# Design review: a nanobody against a FeeM-domain protein

The target was a protein containing an N-acyl amino acid synthase FeeM catalytic core domain, and the sequence used may cover only part of it.

Target sequence: MIPSFKESRRTPLNPFGGPPLELNSDFGELEGEALGLVERRYADRGLAVARERFSSRNEAGDVVCTARDGEKIVGTLTVRFDGADGLKADLLFAAELAEWRSTGVTLCEFGSLAVDKHSHDPRRVLAQVFHLGYLHAHRRARCERLIIEVNPRHVAFYRRWLGLLPYTTARHNPRVNAPAVLMSVDFATVREQIALWGGRPELLVSARSLYPLAWDEATEAAMLAKIA

Starting nanobody (VHH, 124 residues): EVQVVESGGGLVQPGGSLRLSCAASGFTDDMTIFAIAWYRQAPGNQHERVAIINSKGTTYYRDSVKGRFTISRDNAKNTGYLQMNSLKSEDTAVYYCATVVRRKDIPYLSSSYWGQGTQVTVSS

A model of the two together, with the target as the first chain:
Amino acid sequence: MIPSFKESRRTPLNPFGGPPLELNSDFGELEGEALGLVERRYADRGLAVARERFSSRNEAGDVVCTARDGEKIVGTLTVRFDGADGLKADLLFAAELAEWRSTGVTLCEFGSLAVDKHSHDPRRVLAQVFHLGYLHAHRRARCERLIIEVNPRHVAFYRRWLGLLPYTTARHNPRVNAPAVLMSVDFATVREQIALWGGRPELLVSARSLYPLAWDEATEAAMLAKIA
Amino acid sequence: EVQVVESGGGLVQPGGSLRLSCAASGFTDDMTIFAIAWYRQAPGNQHERVAIINSKGTTYYRDSVKGRFTISRDNAKNTGYLQMNSLKSEDTAVYYCATVVRRKDIPYLSSSYWGQGTQVTVSS
């Protein structure tokens, strides 16, 4: 007996059961509607200091990734490449970053991550924005290691759902009273997970990760060609 | 419990020198100092990184202090040093030492311990 589910063989509808997300990216500034989403998500967490980290202007060379559901931005992520000015994580975690740099590892930082909690599929939004960021960071720019700063309350989420590992205990800046944990994963691991799970949303529960909601190989190739 | 104490701050004229010390104590046998870092904060500004030295002696400097400041460490004493030469008025700040510690059984995980800071004032 076929399990009770909607007619899975029918097309051309979105296989994820909702309106298709439109994923875009561009070099430049976190601004406009995307900045507004970030500010609302940070305000909900009491992170007023984060506004200074996400000023109305990104530095040159950042990539802003967005996801739209219709006309509304429902997800955003900023990709920052390491360089002479360093990464934002250097403020609290310079020693750890310096260790990786000293061994020749190229770093890329994801920041300004925000997902609209009222979107009808926020897990899919996160997975696809993350996949787009990965394409810029690893497939195009060939960075080797992902860096993010995570509030301690979210460490378990990123560890379980995206396979990031903590590399520090919580670290406080006494001037801002804002705890953070440095989390990281090598992009080779991300690439393996996307190749194994991407485009298999039916496996979301059994995989215990968000990678089944990432793009399959054909969709990934199209997106990679689009951002080239 | 690991404790960190900075010393060596003071008042100095432009062009002068100071040597800051960062003494760390309270380690258990399973701990090592992975890195020693100096930060500074002037009134109304955010913390900024000044210098780092890792366990292999590799150093990193903020561009504005490169060539004037030298970080070093004495592993036998669990102490770091910041030699500050050719001091300028913009170097006026509270200087903080952070010791970054790892445990032998979890060598990829680090914790930092900070001192209370030492004031450096460069005034003409």
């Amino acid at each position: 007996m076929i399990p009770s589910f909607k007619e899975s063989r029918r097309t051309p509808l979105n296989p994820f059961g909702g309106p298709p997300l439109e994923l875009n990216s561009d070099f430049g500034e976190l601004e406009g509607e995307a900045l507004g989403l970030v500010e609302r998500r940070y305000a909900d967490r009491g992170l007023a200091v984060a506004r200074e980290r996400f000023s109305s202007r990104n530095e040159a060379g950042d990539v802003v990734c967005t996801a739209r559901d219709g006309e509304k931005i429902v997800g955003t992520l900023t990709v920052r490449f390491d360089g002479a000015d360093g990464l934002k994580a250097d403020l609290l975690f310079a020693a750890e970053l310096a260790e990786w740099r000293s061994t020749g590892v190229t770093l890329c930082e994801f920041g300004s991550l925000a997902v609209d909690k009222h979107s009808h599929d926020p897990r899919r939004v996160l997975a696809q924005v993350f996949h787009l960021g990965y394409l810029h960071a690893h497939r195009r720019a060939r960075c080797e290691r992902l860096i993010i700063e995570v509030n301690p309350r979210h460490v378990a989420f990123y560890r379980r759902w995206l396979g990031l590992l903590p590399y520090t205990t919580a670290r406080h800046n006494p001037r801002v009273n804002a705890p953070a944990v440095l989390m990281s994963v090598d992009f080779a691991t991300v690439r393996e997970q996307i190749a194994l799970w991407g485009g298999r949303p039916e496996l979301l529960v059994s995989a215990r990760s968000l990678y089944p909601l990432a793009w399959d190989e054909a969709t990934e190739a199209a997106m990679l060609a689009k951002i080239a | 419990e690991v404790q960190v104490v900075e010393s060596g701050g003071g008042l100095v004229q432009p062009g002068g020198s100071l040597r800051l010390s960062c003494a760390a104590s309270g380690f258990t046998d399973d701990m090592t100092i992975f890195a020693i870092a100096w930060y500074r904060q002037a009134p109304g500004n955010q913390h900024e990184r000044v210098a780092i030295i890792n366990s292999k002696g590799t150093t990193y400097y903020r561009d504005s202090v490169k060539g004037r400041f030298t970080i070093s460490r004495d592993n036998a004493k669990n102490t770091g040093y910041l030699q500050m030469n050719s001091l300028k008025s913009e170097d006026t700040a509270v200087y903080y030492c952070a010791t970054v510690v790892r445990r032998k059984d979890i060598p990829y995980l680090s914790s930092s311990y900070w001192g209370q800071g030492t004031q450096v004032t460069v005034s003409s």

The target's site had two parts: a helical stretch from D90 to T103, and a loop from P166 to T169 followed by the strand residue R171. The nanobody met the helical stretch mainly through CDR1, CDR2 and framework R49, while CDR3 ran along the loop. Numbering is sequential along each chain and follows no antibody scheme.

All structures and changes in binding were computed, and none was confirmed by measurement. Each variant was built on the best design so far, called the reference, and compared with it.

## The helical face and the R171 edge

Consider F34T/A35L/Y60N, made where binder F34 lay against target A95 and E99, A35 grazed A95, and Y60 rested on A98. It was predicted to worsen binding greatly. The variant could not be placed reliably on the target. Removing two aromatic rings may have stripped the helix of its cover, or leucine may have crowded A95.

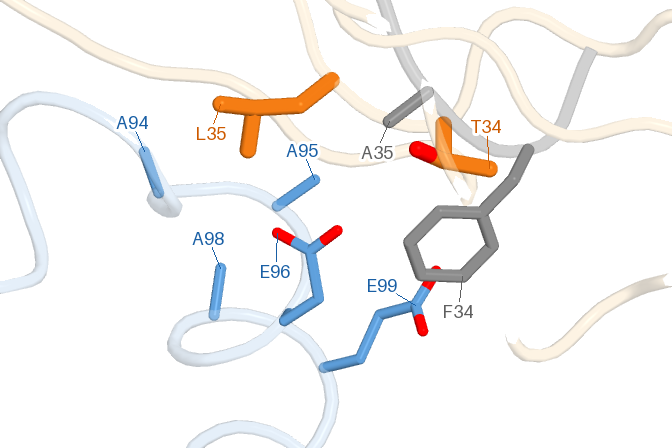
F34T and A35L near target A95, A98 and E99, with old side chains gray, new ones orange and target residues blue. The close-ups each come from a single predicted structure, whose polar contacts are dashed; the text counts only contacts that most of the models share.

K56R/S112Q replaced a lysine with no lasting target contact and a serine that touched and hydrogen-bonded to target R171. According to the prediction, this variant bound better than the starting design, and it became the reference. R56 formed a salt bridge with target E99 and a hydrogen bond to S102, while Q112 lay against R171 without the hydrogen bond. Binder S110 now bonded to R171, and binder H47 reached target L91. Arginine's reach plausibly helped, though neither replacement was tested alone.

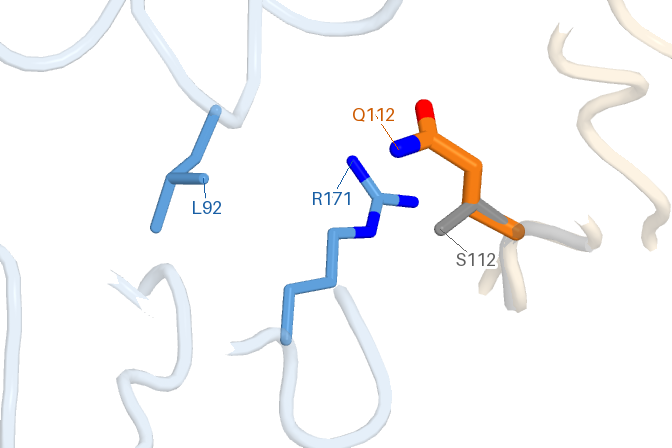
S112Q beside target L92 and R171.

N54Y/V100Q altered an asparagine that hydrogen-bonded to target E99 and a valine that sat on A95. Predicted affinity stood far below that of the reference. No dependable complex emerged. Tyrosine may have been too bulky beside the helix, and a polar glutamine would be a poor partner for the methyl group of A95.

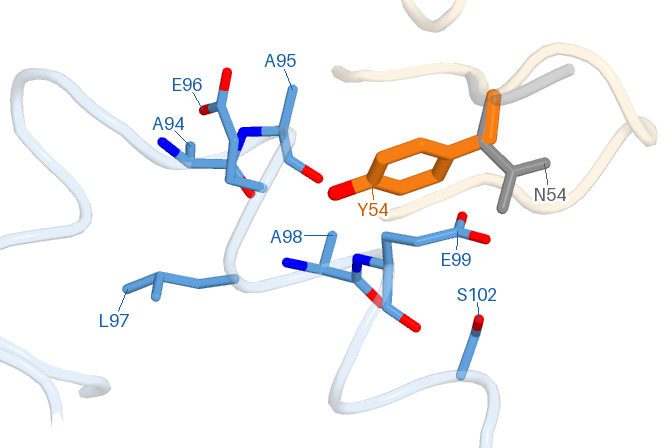
N54Y, laid onto the earlier design's pose, near target A98, E99 and S102.

Consider F34P/R56K, which replaced the ring covering target A95 and E99 and the arginine bonded to E99 and S102. It was expected to weaken binding sharply, and its placement was uncertain. Lysine at 56 had been compatible with the starting complex, so proline was the likelier cause: it removed the ring and may have distorted the backbone.

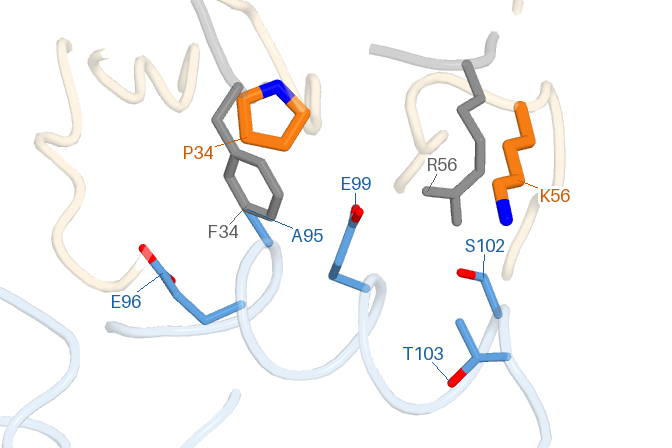
R56K and F34P near target A95, E99 and S102.

## CDR3 along the target loop

In Y108G/S110T/S111D, the old Y108 leaned on target Y167, and S111 hydrogen-bonded to T169. Between them, S110 bonded to target E96 and R171 and paired its backbone with those of Y167 and T169. The prediction had this variant binding better than the reference, and all three replacements were carried forward. G108 made no stable contact, T110 kept the serine's bonds, and D111 added packing against T169 to the existing hydrogen bond. Threonine favors extended backbones and may have steadied the pairing. The ring at 108 appeared dispensable in this setting.

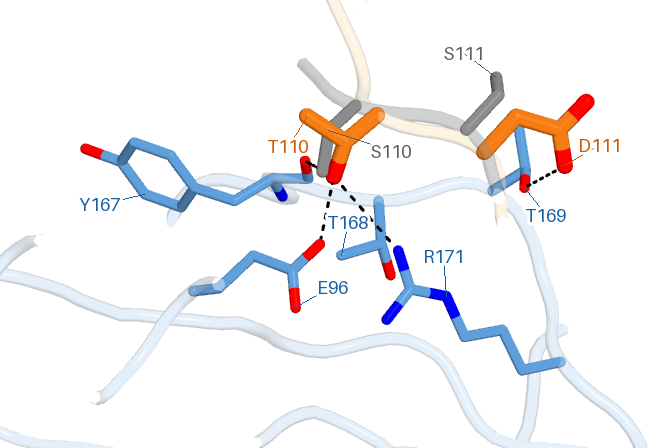
S110T and S111D with target E96, Y167, T169 and R171.

T110S/D111S/Q112D restored the two serines at the positions bonded to the target loop and replaced the glutamine lying on target R171. Computed affinity fell far below that of the reference. The model gave no trustworthy arrangement. Aspartate might have seemed a natural partner for R171, but target E96 was also nearby and could have repelled it. Any such effect could not be separated from the two reversions.

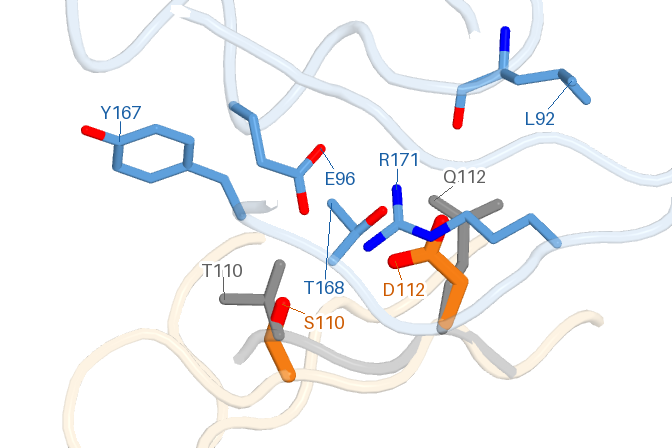
T110S and Q112D, laid onto the earlier design's pose, near target E96, Y167 and R171.

## Packing against the helix and loop

Consider F34W/Y60H/L109I. Binder F34 had covered target A95, E96 and E99; Y60 had touched A98, R101 and S102 and bonded to the A98 backbone; and L109 had nestled against P166, Y167 and T168. The combination was predicted to make binding much worse. With no reliable complex, the cause remained open, but these chemically modest replacements all changed size or branching, suggesting that at least one position required a close fit.

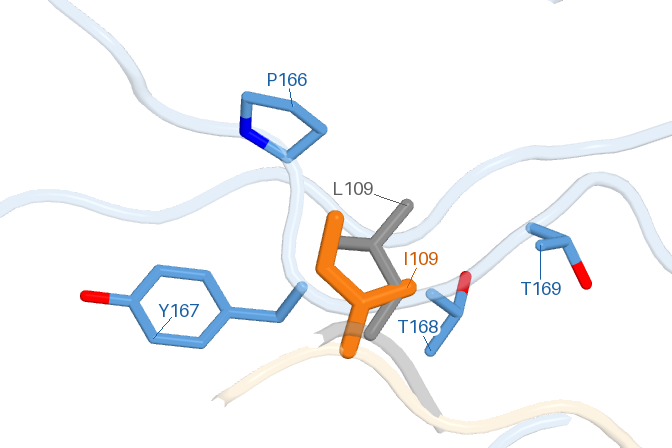
L109I beside target P166, Y167 and T168.

N54T/R103Y/I106P replaced the asparagine bonded to target E99 and two CDR3 residues without persistent contacts. According to the prediction, the variant bound better than the reference, and it took over that role. T54 fitted against target A98 and E99, Y103 only brushed T169, and P106 stayed out of contact. Binder S55 gained hydrogen bonds to E99, including one through the backbone, and R49 bonded to the backbone of target D90, although F34 lost its packing on A95. Threonine may have seated CDR2 more snugly, and proline may have stiffened CDR3.

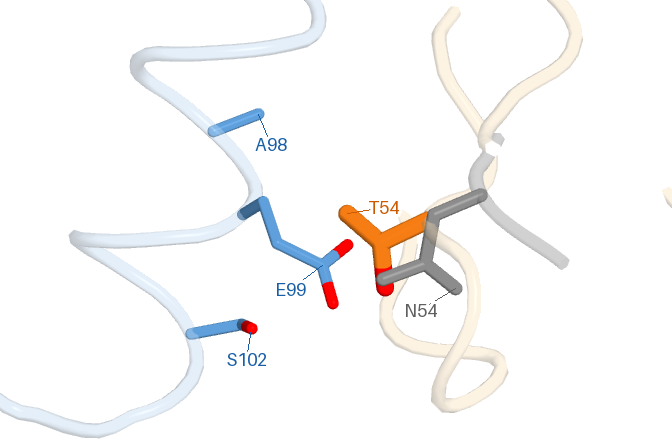
N54T near target A98, E99 and S102.

T54N/T110S/Q112S returned three positions to their starting residues. T54 had touched target A98 and E99, T110 had bonded to E96 and the loop backbone, and Q112 had rested on R171. Modelled affinity stood far below that of the reference. No convincing placement was found, and the contacts did not explain why residues accommodated at the start now fared so badly.

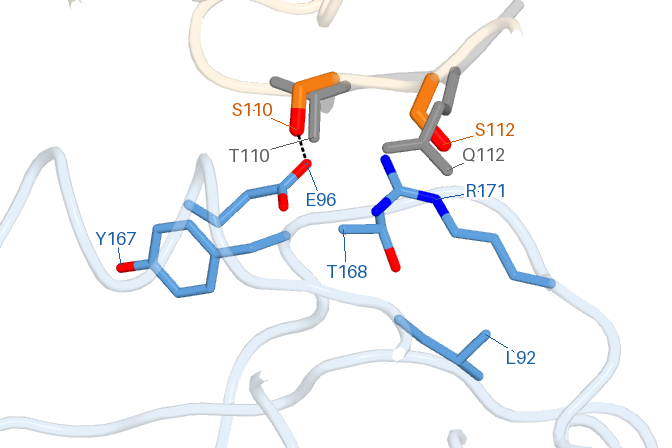
T110S and Q112S near target E96, Y167 and R171.

## Contacts around target Y167 and T169

Consider S55N/G108M/L109V, made where S55 hydrogen-bonded to target E99, G108 skimmed Y167, and L109 lay on Y167 and T168. It was computed to reduce binding greatly. N55 lost the hydrogen bonds and scarcely reached E99, and binder T54 also slipped off that residue. Binder R56 regained its E99 salt bridge, which had lapsed in the reference. M108 found no regular partner, while V109 kept the leucine's. The loosened hold of positions 54 and 55 on E99 was the most visible candidate for the loss.

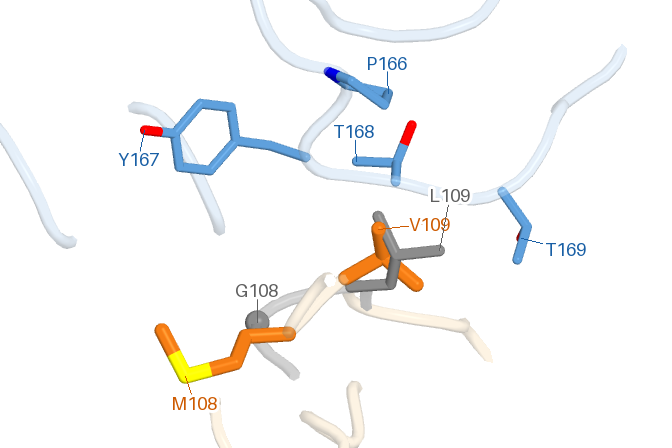
L109V and G108M beside target P166, Y167 and T168.

K104R/T110S/D111E changed a lysine with no stable contact, the threonine bonded to target E96 and the loop backbone, and the aspartate on T169. In the prediction, this variant bound far worse than the reference. R104 remained unengaged. S110 kept the backbone pairing but lost the bond to E96 and the additional bond to the Y167 backbone, and E111 touched T169 without hydrogen-bonding. Binder R49 traded its backbone bond with target D90 for a salt bridge. The thinner CDR3 network was a likely cause, perhaps because glutamate was too long to keep the aspartate's geometry.

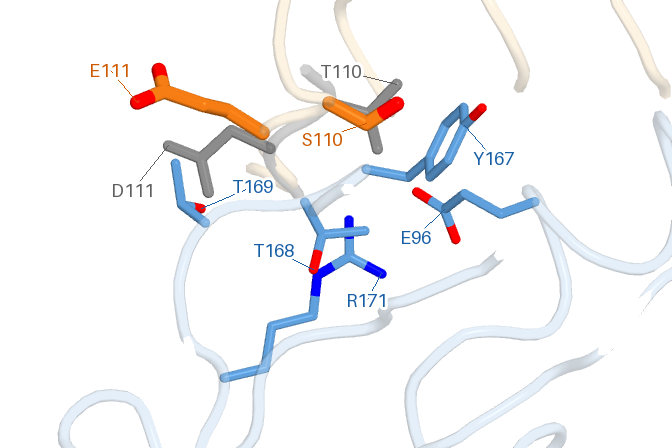
T110S and D111E with target E96, Y167 and T169.

Before V100A/G108S/D111N, binder V100 sat on target A95, G108 lightly touched Y167, and D111 both pressed against and bonded to T169. Predicted affinity afterwards stood below that of the reference. A100 hardly reached A95, and N111 kept only the hydrogen bond. S108 settled on Y167 as binder L109 left it. Binder F34 and T54 gained contact with target A95 and S102 respectively, but R49 lost its hold on D90 and A94 and approached the positively charged target R101. Lost packing and charge repulsion probably outweighed the gains.

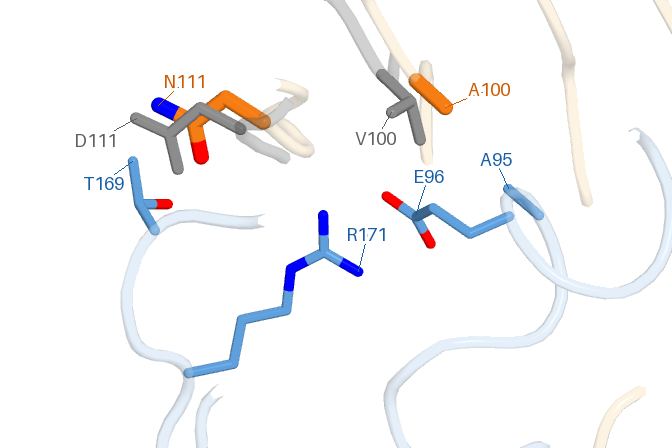
D111N and V100A near target A95, E96 and T169.

## The CDR2 and CDR3 flanks

In T58V/T59A/D105S, only the old T58 had a consistent partner, target S102. This combination was predicted to improve binding, and it became the reference. V58 still lay on S102, while A59 and S105 made no lasting contact, so the contacts did not explain the gain. One possibility was that valine filled the same space without burying a hydroxyl group.

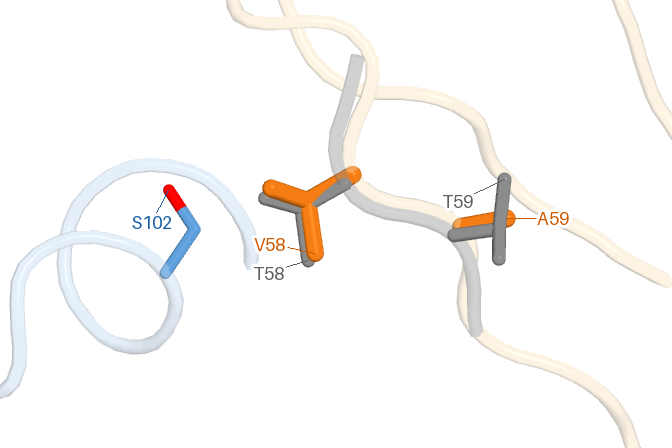
T58V and T59A beside target S102.

S55R/D111L/Q112W replaced the serine bonded to target E99, the aspartate bonded to T169 and the glutamine against R171. According to the prediction, the variant bound much worse than the reference. It had no well-defined position on the target. All three side chains grew bulkier, so crowding and lost hydrogen bonds were plausible causes, despite the attraction arginine might have offered E99.

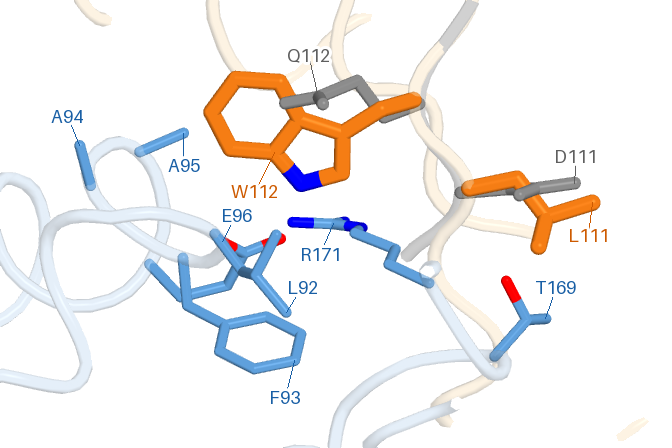
Q112W and D111L, laid onto the earlier design's pose, near target L92, E96, T169 and R171.

For Y60M/L109K/D111E, the old Y60 covered target A98 and S102 and bonded to the S102 backbone, L109 lay along P166 to T168, and D111 held T169. Expected affinity stood far below that of the reference. The complex could not be modelled with confidence. Methionine lacked the tyrosine's ring and hydroxyl, lysine brought charge to a largely nonpolar contact, and glutamate again lengthened position 111; any of these could have contributed.

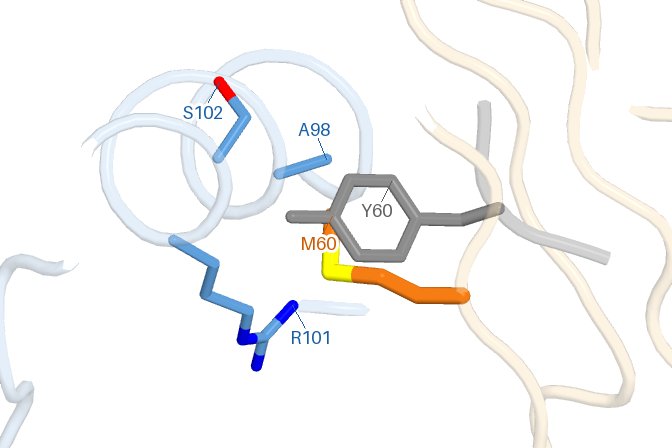
Y60M near target A98, R101 and S102.

## The interface as a whole

The best design was the reference produced by T58V/T59A/D105S, which also carried K56R/S112Q, Y108G/S110T/S111D and N54T/R103Y/I106P. It was predicted to bind far better than the starting nanobody, with a confidently modelled interface.

Final sequence: EVQVVESGGGLVQPGGSLRLSCAASGFTDDMTIFAIAWYRQAPGNQHERVAIITSRGVAYYRDSVKGRFTISRDNAKNTGYLQMNSLKSEDTAVYYCATVVRYKSPPGLTDQYWGQGTQVTVSS

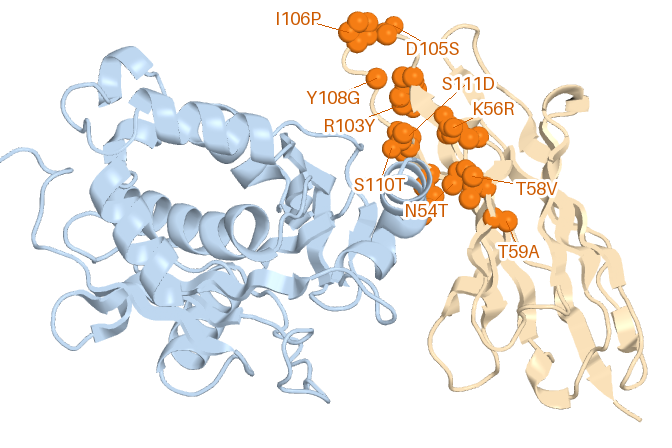
The final complex, with the target pale blue, the binder pale orange and side chains that differ from the start as orange spheres.

Replacements always came in groups, so preferences at single positions remained inferences. On the target helix, the predictions favored close nonpolar cover of A94, A95 and A98, supplied by binder F34, A35, I52, Y60 and V100. Target E99 was best served by compact hydroxyl-bearing residues, binder T54 and S55. At the ends of the patch, binder R49 held target D90 and binder V58 met target S102. Binder R56 was retained, although its salt bridge was absent from the final interface.

Along the target loop, the predictions favored a CDR3 backbone paired with Y167 and T169. That went with leucine at 109 against P166 to T168, threonine at 110 bonded to E96, a short aspartate at 111 on T169, and a neutral glutamine at 112 against R171. They weighed against combinations that replaced the aromatic residues at 34 or 60, shrank V100 or made it polar, put bulk at 54 or 55, reshaped or charged L109, returned 110 to serine, or substituted D111 or Q112.